Fitting a nanobody to a helix and a strand of a DUF4177 protein

This site asked a binder to handle two kinds of chemistry at once. A helix presented a tryptophan among small polar and aliphatic side chains, while a neighbouring strand and loop offered backbone hydrogen-bonding groups and charges of both signs. The problem was to cover the nonpolar surface without burying polar groups unpaired. The target was a DUF4177 domain-containing protein from Nocardioidaceae, and the binder was a 122-residue nanobody. Every structure and outcome here was computed, and none was tested in the laboratory.

Target sequence: MHDYGERIVEAAPDAVLEWLKTSAGSAGWTLLAVDDFGRGQHVTWVDAGDRSSRKAQLVAVVTPLDRGGCRVHLRER

Starting nanobody: QVQLQESGGGLVQAGGSLRLSCAVSGSISSILITGWYRQAPGKQREFVASINNVGLTLYRDSVKGRFTISRDNAKNTVYLQMNSLKPEDTAVYYCNAQKGLSFDDDSEDNYWGQGTQVTVSS

Modelled complex:
Amino acid sequence: MHDYGERIVEAAPDAVLEWLKTSAGSAGWTLLAVDDFGRGQHVTWVDAGDRSSRKAQLVAVVTPLDRGGCRVHLRER
Amino acid sequence: QVQLQESGGGLVQAGGSLRLSCAVSGSISSILITGWYRQAPGKQREFVASINNVGLTLYRDSVKGRFTISRDNAKNTVYLQMNSLKPEDTAVYYCNAQKGLSFDDDSEDNYWGQGTQVTVSS
Repeated sequence: MHDYGERIVEAAPDAVLEWLKTSAGSAGWTLLAVDDFGRGQHVTWVDAGDRSSRKAQLVAVVTPLDRGGCRVHLRER
Repeated sequence: QVQLQESGGGLVQAGGSLRLSCAVSGSISSILITGWYRQAPGKQREFVASINNVGLTLYRDSVKGRFTISRDNAKNTVYLQMNSLKPEDTAVYYCNAQKGLSFDDDSEDNYWGQGTQVTVSS
């Protein structure tokens, strides 16, 4: 499991989510799921180029902030 | 190695415009995201705008409609057109490039320019 860190993005969560999806897609990740858990969203991708039987997953946790904007935490599992 | 060189900062009156440039050189083929951040004295560095490999842009809410990020792939240069400038836009503006999706500012996948000062007088 590799932690890619987090960043505060002072933009609407829906806009940040679309930006993440297009960025991950251009990096070769295939969207697997978007799960809403009430306090934010989990976005999961798989590496479409992974030829092994065990595929790496990229996971983003997008958490809205009280003052607007959101925190984005990104990791690979 | 990626090198970023900002230019175009300066002093401008409120309501005016500036265009910042970020020339990107070095090992640029794997860059996924380019963007602009800013930091005023005594404040945390904050996101301003970004553009990804497919051209989708993202803006800080307070600059949306006033600032435009764009990219010239032939020149490997990213621009920030800043219109209707306000005193609260006063800051050092930093160009950022990300090779991966890493958001760790200190990771070797994140590259930062030296910054260019923008000062907006009332």

Residues are numbered sequentially along each chain, without an antibody numbering scheme. At the start, the binder's CDR2 loop lay against target W19, T22 and S23 on the helix. CDR3 reached both the helix and the strand around target Y4 and R7, while framework residues met target R7 through A11. Each candidate was made from the running best and compared with it.

1. L101Y sharply decreased predicted affinity. In CDR3, the binder's leucine had rested against target S23, A24 and L74, between helix and strand. With tyrosine, no reliable binding arrangement emerged. A rigid ring with a polar tip may have fitted that space poorly, and the starting design remained the running best.

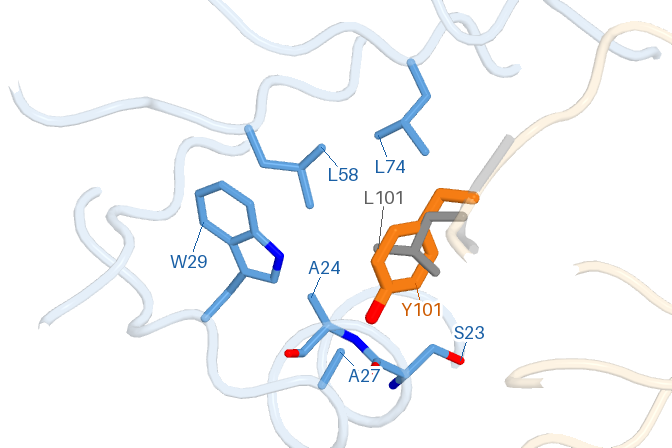
Binder change L101Y near target S23, A24 and L74, with the old side chain gray, the new one orange and target residues blue. Only one of the repeated predictions is pictured each time, with dashes for its possible hydrogen bonds; the text follows the consensus of the predictions, so the two can differ.

2. D104G left predicted affinity about the same and was not kept. This CDR3 aspartate had formed a backbone hydrogen bond with target Y4, whereas glycine made no consistent contact. Binder Y37 also lost hold of target R7, while binder F103 gained target V9. The acidic side chain appeared dispensable.

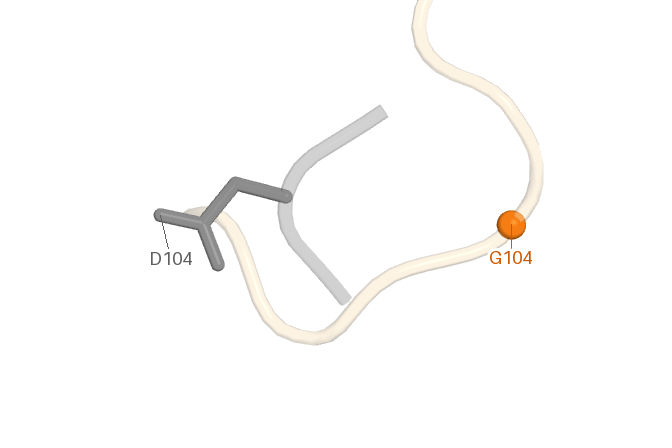
Binder change D104G, with the old binder laid onto the new pose and no target residue close enough to draw.

3. With S50M, predicted affinity increased. The CDR2 serine had both touched and hydrogen-bonded to target W19. Methionine gave up the bond but kept the packing, and binder N52 also settled against W19. A flexible, nonpolar side chain plausibly covered the indole ring better, despite a few contacts lost elsewhere. This candidate became the running best.

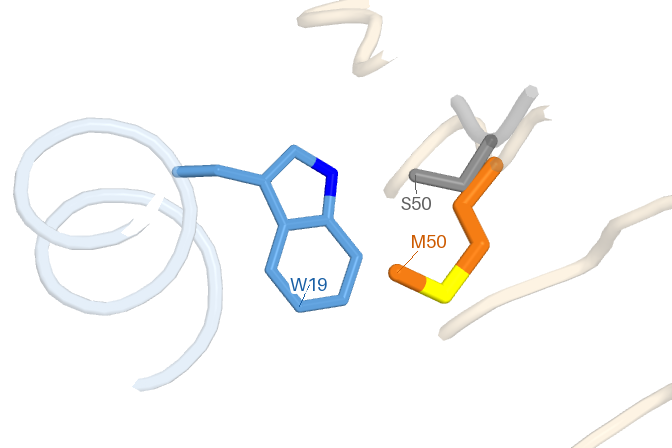
Binder change S50M beside target W19.

4. T57A made no appreciable difference to predicted affinity. Threonine and alanine at this CDR2 position both only grazed target W19, so trimming the side chain removed little from the interface. Threonine was retained.

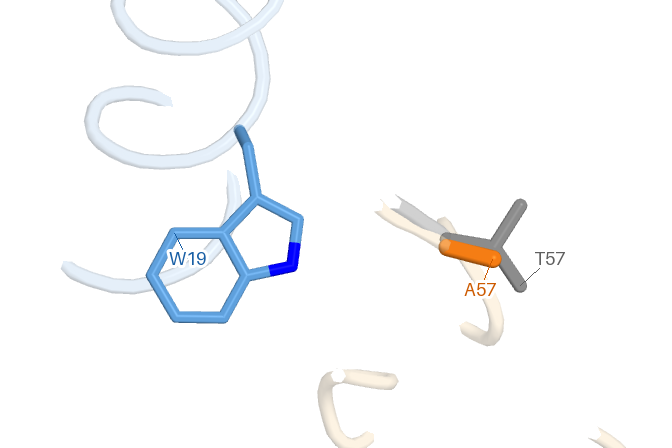
Binder change T57A near target W19.

5. Together, N52S, L56H and L101F were expected to reduce affinity greatly. In CDR2, the shorter S52 lost asparagine's hydrogen bonds to target T22 and S23. Binder H56 gained one to T22 but stopped packing against target E18 and W19. Binder F101 reached further than leucine, adding target W19, L20, L58 and L74, yet broader contact did not rescue the combination. No single change could be blamed, and all were dropped.

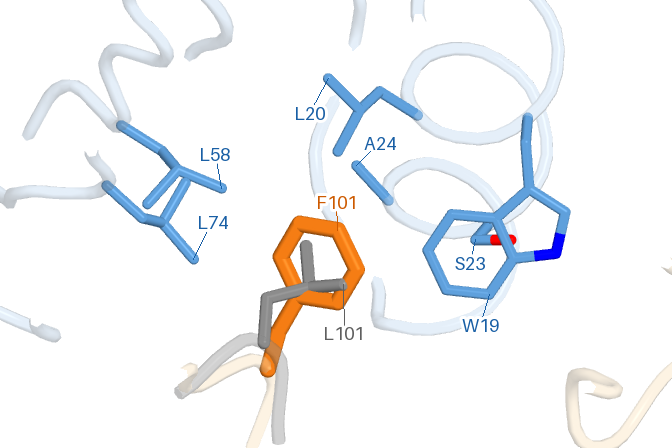
Binder change L101F among target W19, L20, S23, A24, L58 and L74.

6. L101R with S102Y caused a steep decrease in predicted affinity and was discarded. Binder L101 had packed against target S23 and A24, while its neighbour S102 only brushed target Y4 and R7. The candidate had no dependable pose. Placing a charge in leucine's largely nonpolar surroundings was a plausible cost, though the tyrosine could also have contributed.

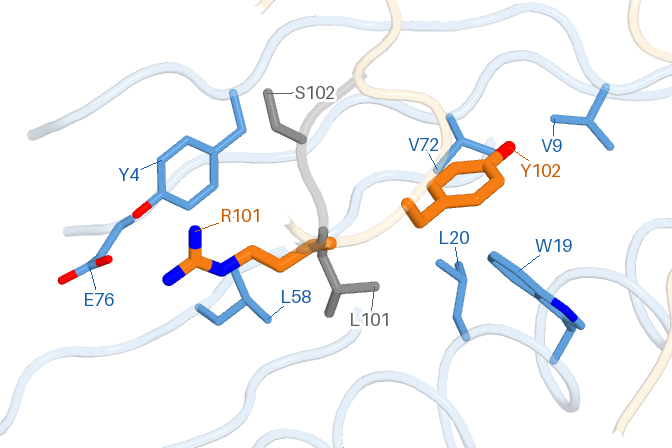
Binder changes L101R and S102Y, laid onto the earlier design's pose, with target Y4, W19, L20, L58 and V72.

7. Predicted affinity fell far below the running best with N52I, L56M and N96Y. Binder I52 lay against the helix but could not reproduce asparagine's hydrogen bonds to target T22 and S23. Binder M56 kept leucine's packing partners but lost a backbone hydrogen bond to target W19. In CDR3, Y96 gained a hydrogen bond to target R7. The lost helix bonds may have outweighed that gain, and none of the changes was kept.

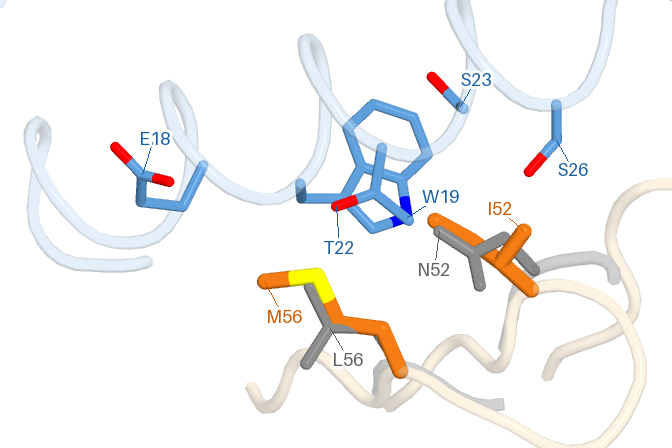
Binder changes N52I and L56M beside target E18, W19, T22 and S23.

8. F103I decreased predicted affinity. The CDR3 phenylalanine had lain along target E6 and R7 and reached target V72 and L74. Isoleucine kept the backbone bond to target Y4 and added one to R7, but lost both hydrophobic partners. The ring's reach seemed to matter, and phenylalanine stayed.

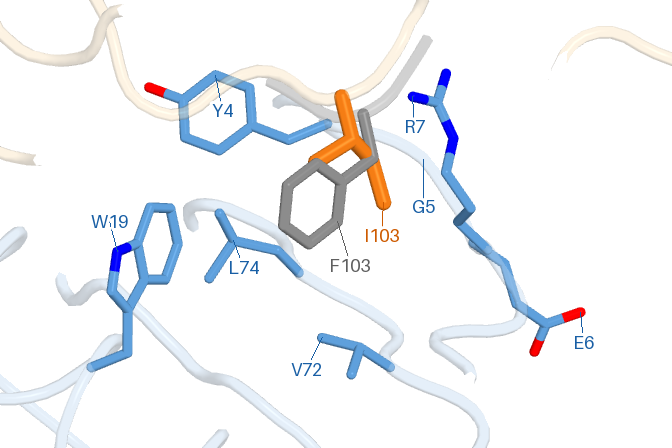
Binder change F103I with target Y4, E6, R7, V72 and L74.

9. The combination N52S, L56H and T57A was expected to reduce affinity and was set aside. Binder S52 again lost the bonds to target T22 and S23, H56 bonded to T22, and A57 remained peripheral. Since T57A alone had been neutral, the other two changes were the likelier cause. The loss was smaller than in candidate 5, suggesting that L101F had added a penalty there.

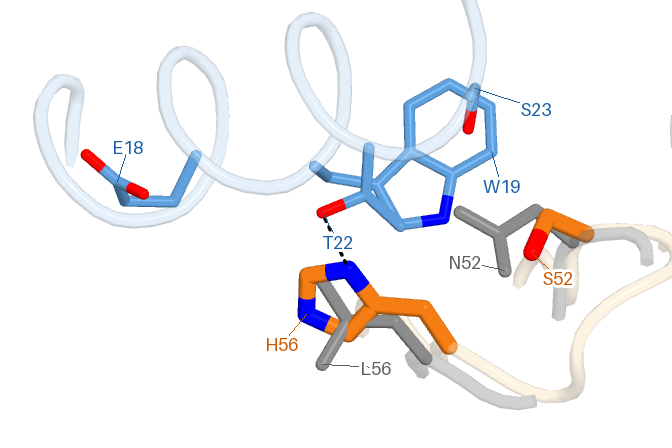
Binder changes N52S and L56H with target E18, W19, T22 and S23.

10. I51V increased predicted affinity and joined M50 in the running best. Both side chains at this CDR2 position made only marginal contact with target W19, and no other contact changed. The contacts did not explain the gain.

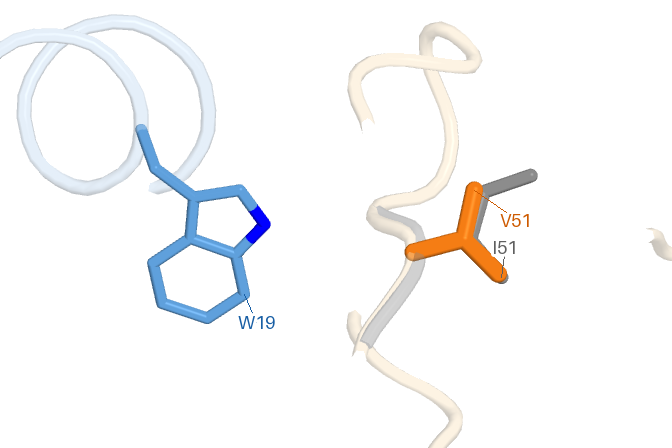
Binder change I51V near target W19.

11. L101G brought a large decrease in predicted affinity and was rejected. The binder's leucine had touched target A24 and L74, and glycine gave no trustworthy pose. Removing the side chain probably left a gap and loosened CDR3. Taken with the bulkier replacements, this suggested a need for leucine's particular size and shape.

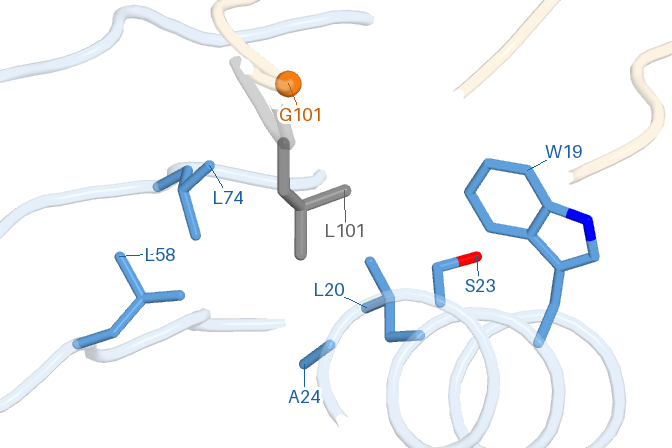
Binder change L101G with target W19, L20, S23, A24, L58 and L74.

12. L56K and Y59N, both in CDR2, were together expected to enhance affinity. Binder K56 kept the packing and backbone bond with target W19 but let go of target T22. Lysine's methylene chain can lie against a ring while its charge stays in water. Position 59 remained at the fringe of target E10 and A11, and binder L58 gained target V9. Neither change was tested alone, and both entered the running best.

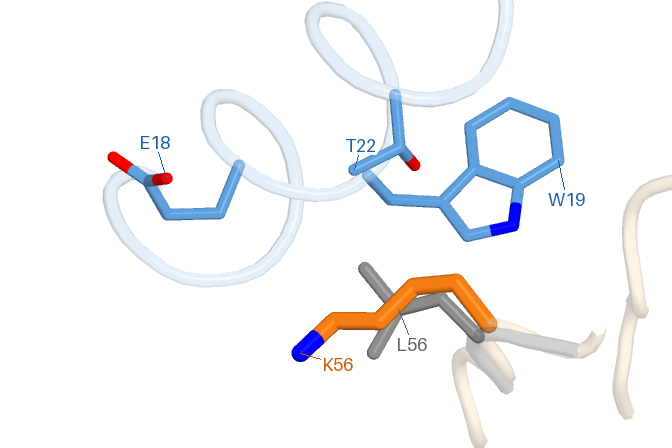
Binder change L56K beside target E18, W19 and T22.

13. After T57N, predicted affinity was essentially unchanged. Like threonine and alanine, asparagine scarcely reached target W19. Some contacts of binder L58 and L101 shifted without evident consequence, and the change was not carried forward.

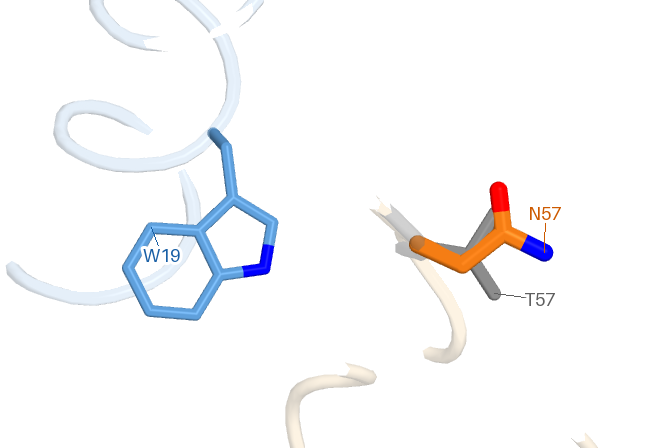
Binder change T57N near target W19.

14. Pairing N52F with F103Y decreased predicted affinity severely. Binder N52 had hydrogen-bonded to target T22 and S23, and binder F103 had linked the strand to target V72 and L74. No credible pose remained to inspect. One change removed a polar group from polar partners and the other added one beside nonpolar partners, so either could have hurt. Both were dropped.

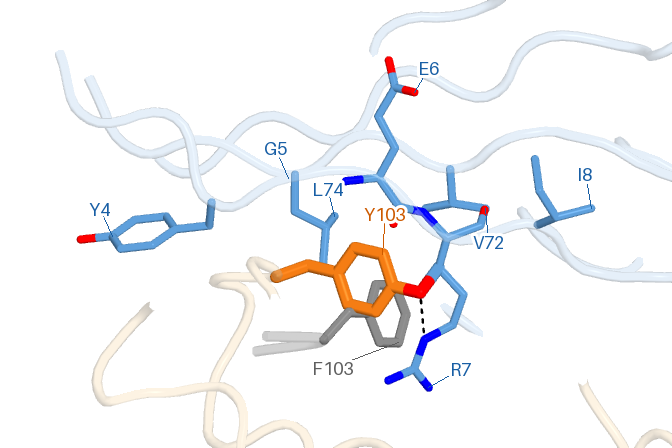
Binder change F103Y with target Y4, E6, R7, V72 and L74.

15. L32I, M50F and K56Y together lowered predicted affinity. In CDR1, I32 still touched target A27, and in CDR2, F50 still touched target W19. Binder Y56 spread over target E18, W19 and T22 but lost the backbone bond to W19. Two new rings may have crowded the tryptophan, although the individual effects were unresolved. The running best stood.

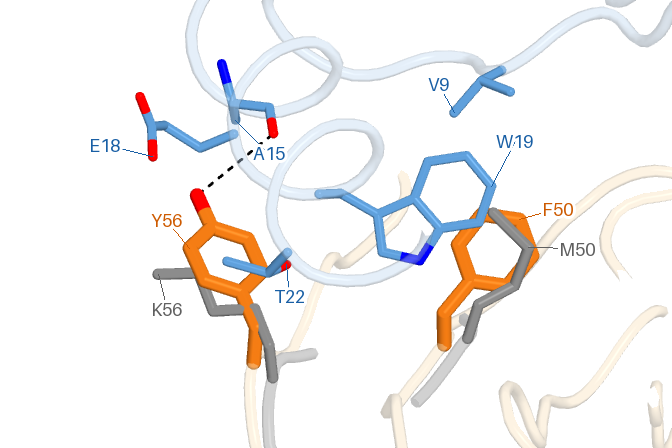
Binder changes M50F and K56Y with target V9, A15, E18, W19 and T22.

16. Predicted affinity increased with N59Y, N96E and S102D, and this candidate became the running best. Binder N96 had hardly reached target R7, whereas glutamate formed a salt bridge with it. Binder D102 stayed against target Y4 but lost serine's hydrogen bond, and L101 shifted onto target W19 and L20. The restored Y59 remained peripheral. The new charge pair was an appealing explanation, but its contribution was not isolated.

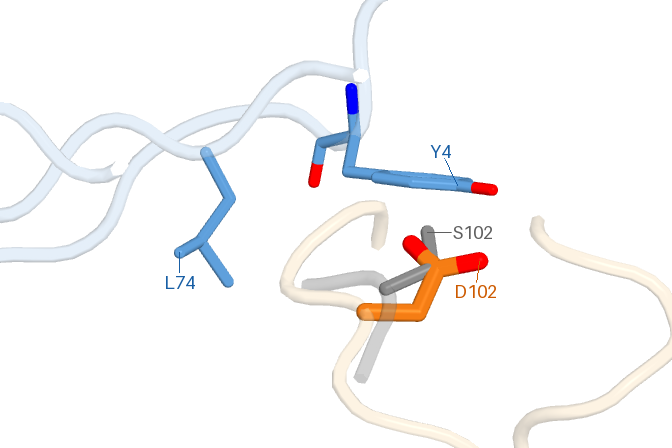
Binder change S102D with target Y4 and L74.

17. F103Y on its own was expected to reduce affinity sharply. Tyrosine preserved the backbone bonds to target Y4 and R7 but lost contact with target L74. Binder L101 also left target W19 and L20, and binder D104 lost its bond to Y4. The added hydroxyl probably suited the nonpolar surroundings poorly and unsettled the loop, so phenylalanine was kept.

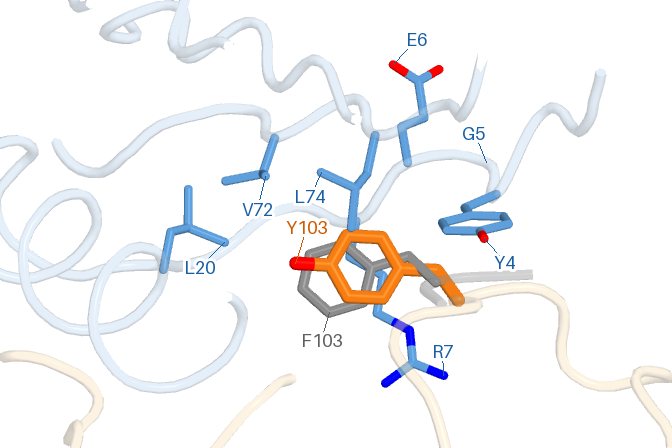
Binder change F103Y among target Y4, E6, R7, L20, V72 and L74.

18. D104N had little effect on predicted affinity and was not adopted. Asparagine kept the backbone bond to target Y4, packed against that residue and added a hydrogen bond to the backbone of target D3. Meanwhile, binder L101 traded target W19 and L20 for S23. As with glycine, the position seemed tolerant.

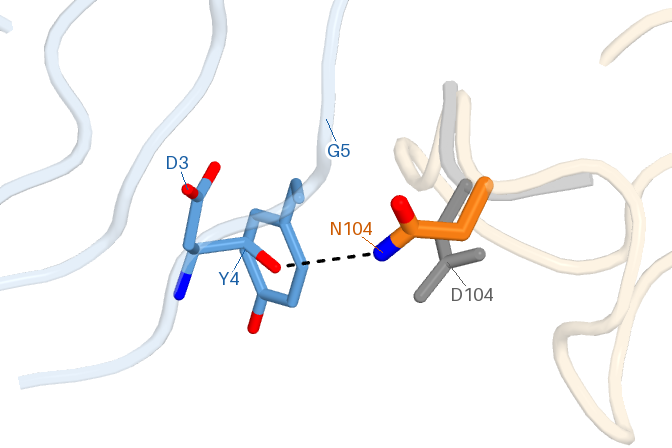
Binder change D104N beside target D3, Y4 and G5.

The overall best was candidate 16, which carried S50M, I51V, L56K, N96E and S102D, with position 59 back at its original tyrosine. Its interface was modelled with confidence, and its predicted affinity was far above that of the starting design.

Final nanobody: QVQLQESGGGLVQAGGSLRLSCAVSGSISSILITGWYRQAPGKQREFVAMVNNVGKTLYRDSVKGRFTISRDNAKNTVYLQMNSLKPEDTAVYYCEAQKGLDFDDDSEDNYWGQGTQVTVSS

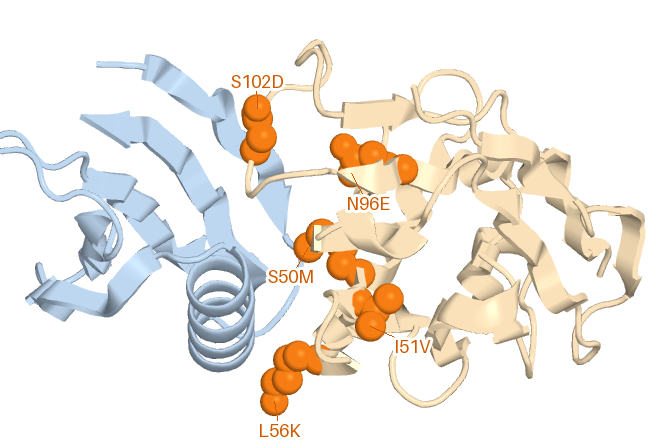
The whole final complex, with the target pale blue, the binder pale orange and side chains differing from the start shown as orange spheres.

For this target, the predictions favored a close hydrophobic fit bordered by matched polar groups. Binder L101 and F103 appeared to carry the packing between helix and strand, with leucine against target W19, L20, A24 and L74 and phenylalanine reaching target V72 and L74. On the helix, the favored arrangement had flexible M50 and K56 against target W19, and N52 hydrogen-bonded to target T22 and S23, though position 52 was never varied alone. Valine was preferred at binder position 51 for reasons the contacts did not reveal.

Along the strand and loop, the best design paired CDR3 backbone with target Y4, acidic E96 and D105 with target R7, and basic R60 with target E10. Binder positions 57 and 104 tolerated the changes tried. The predictions argued against enlarging or removing the leucine at binder position 101, against shortening or hydroxylating the phenylalanine at 103, and against combinations that gave up the hydrogen bonds of N52.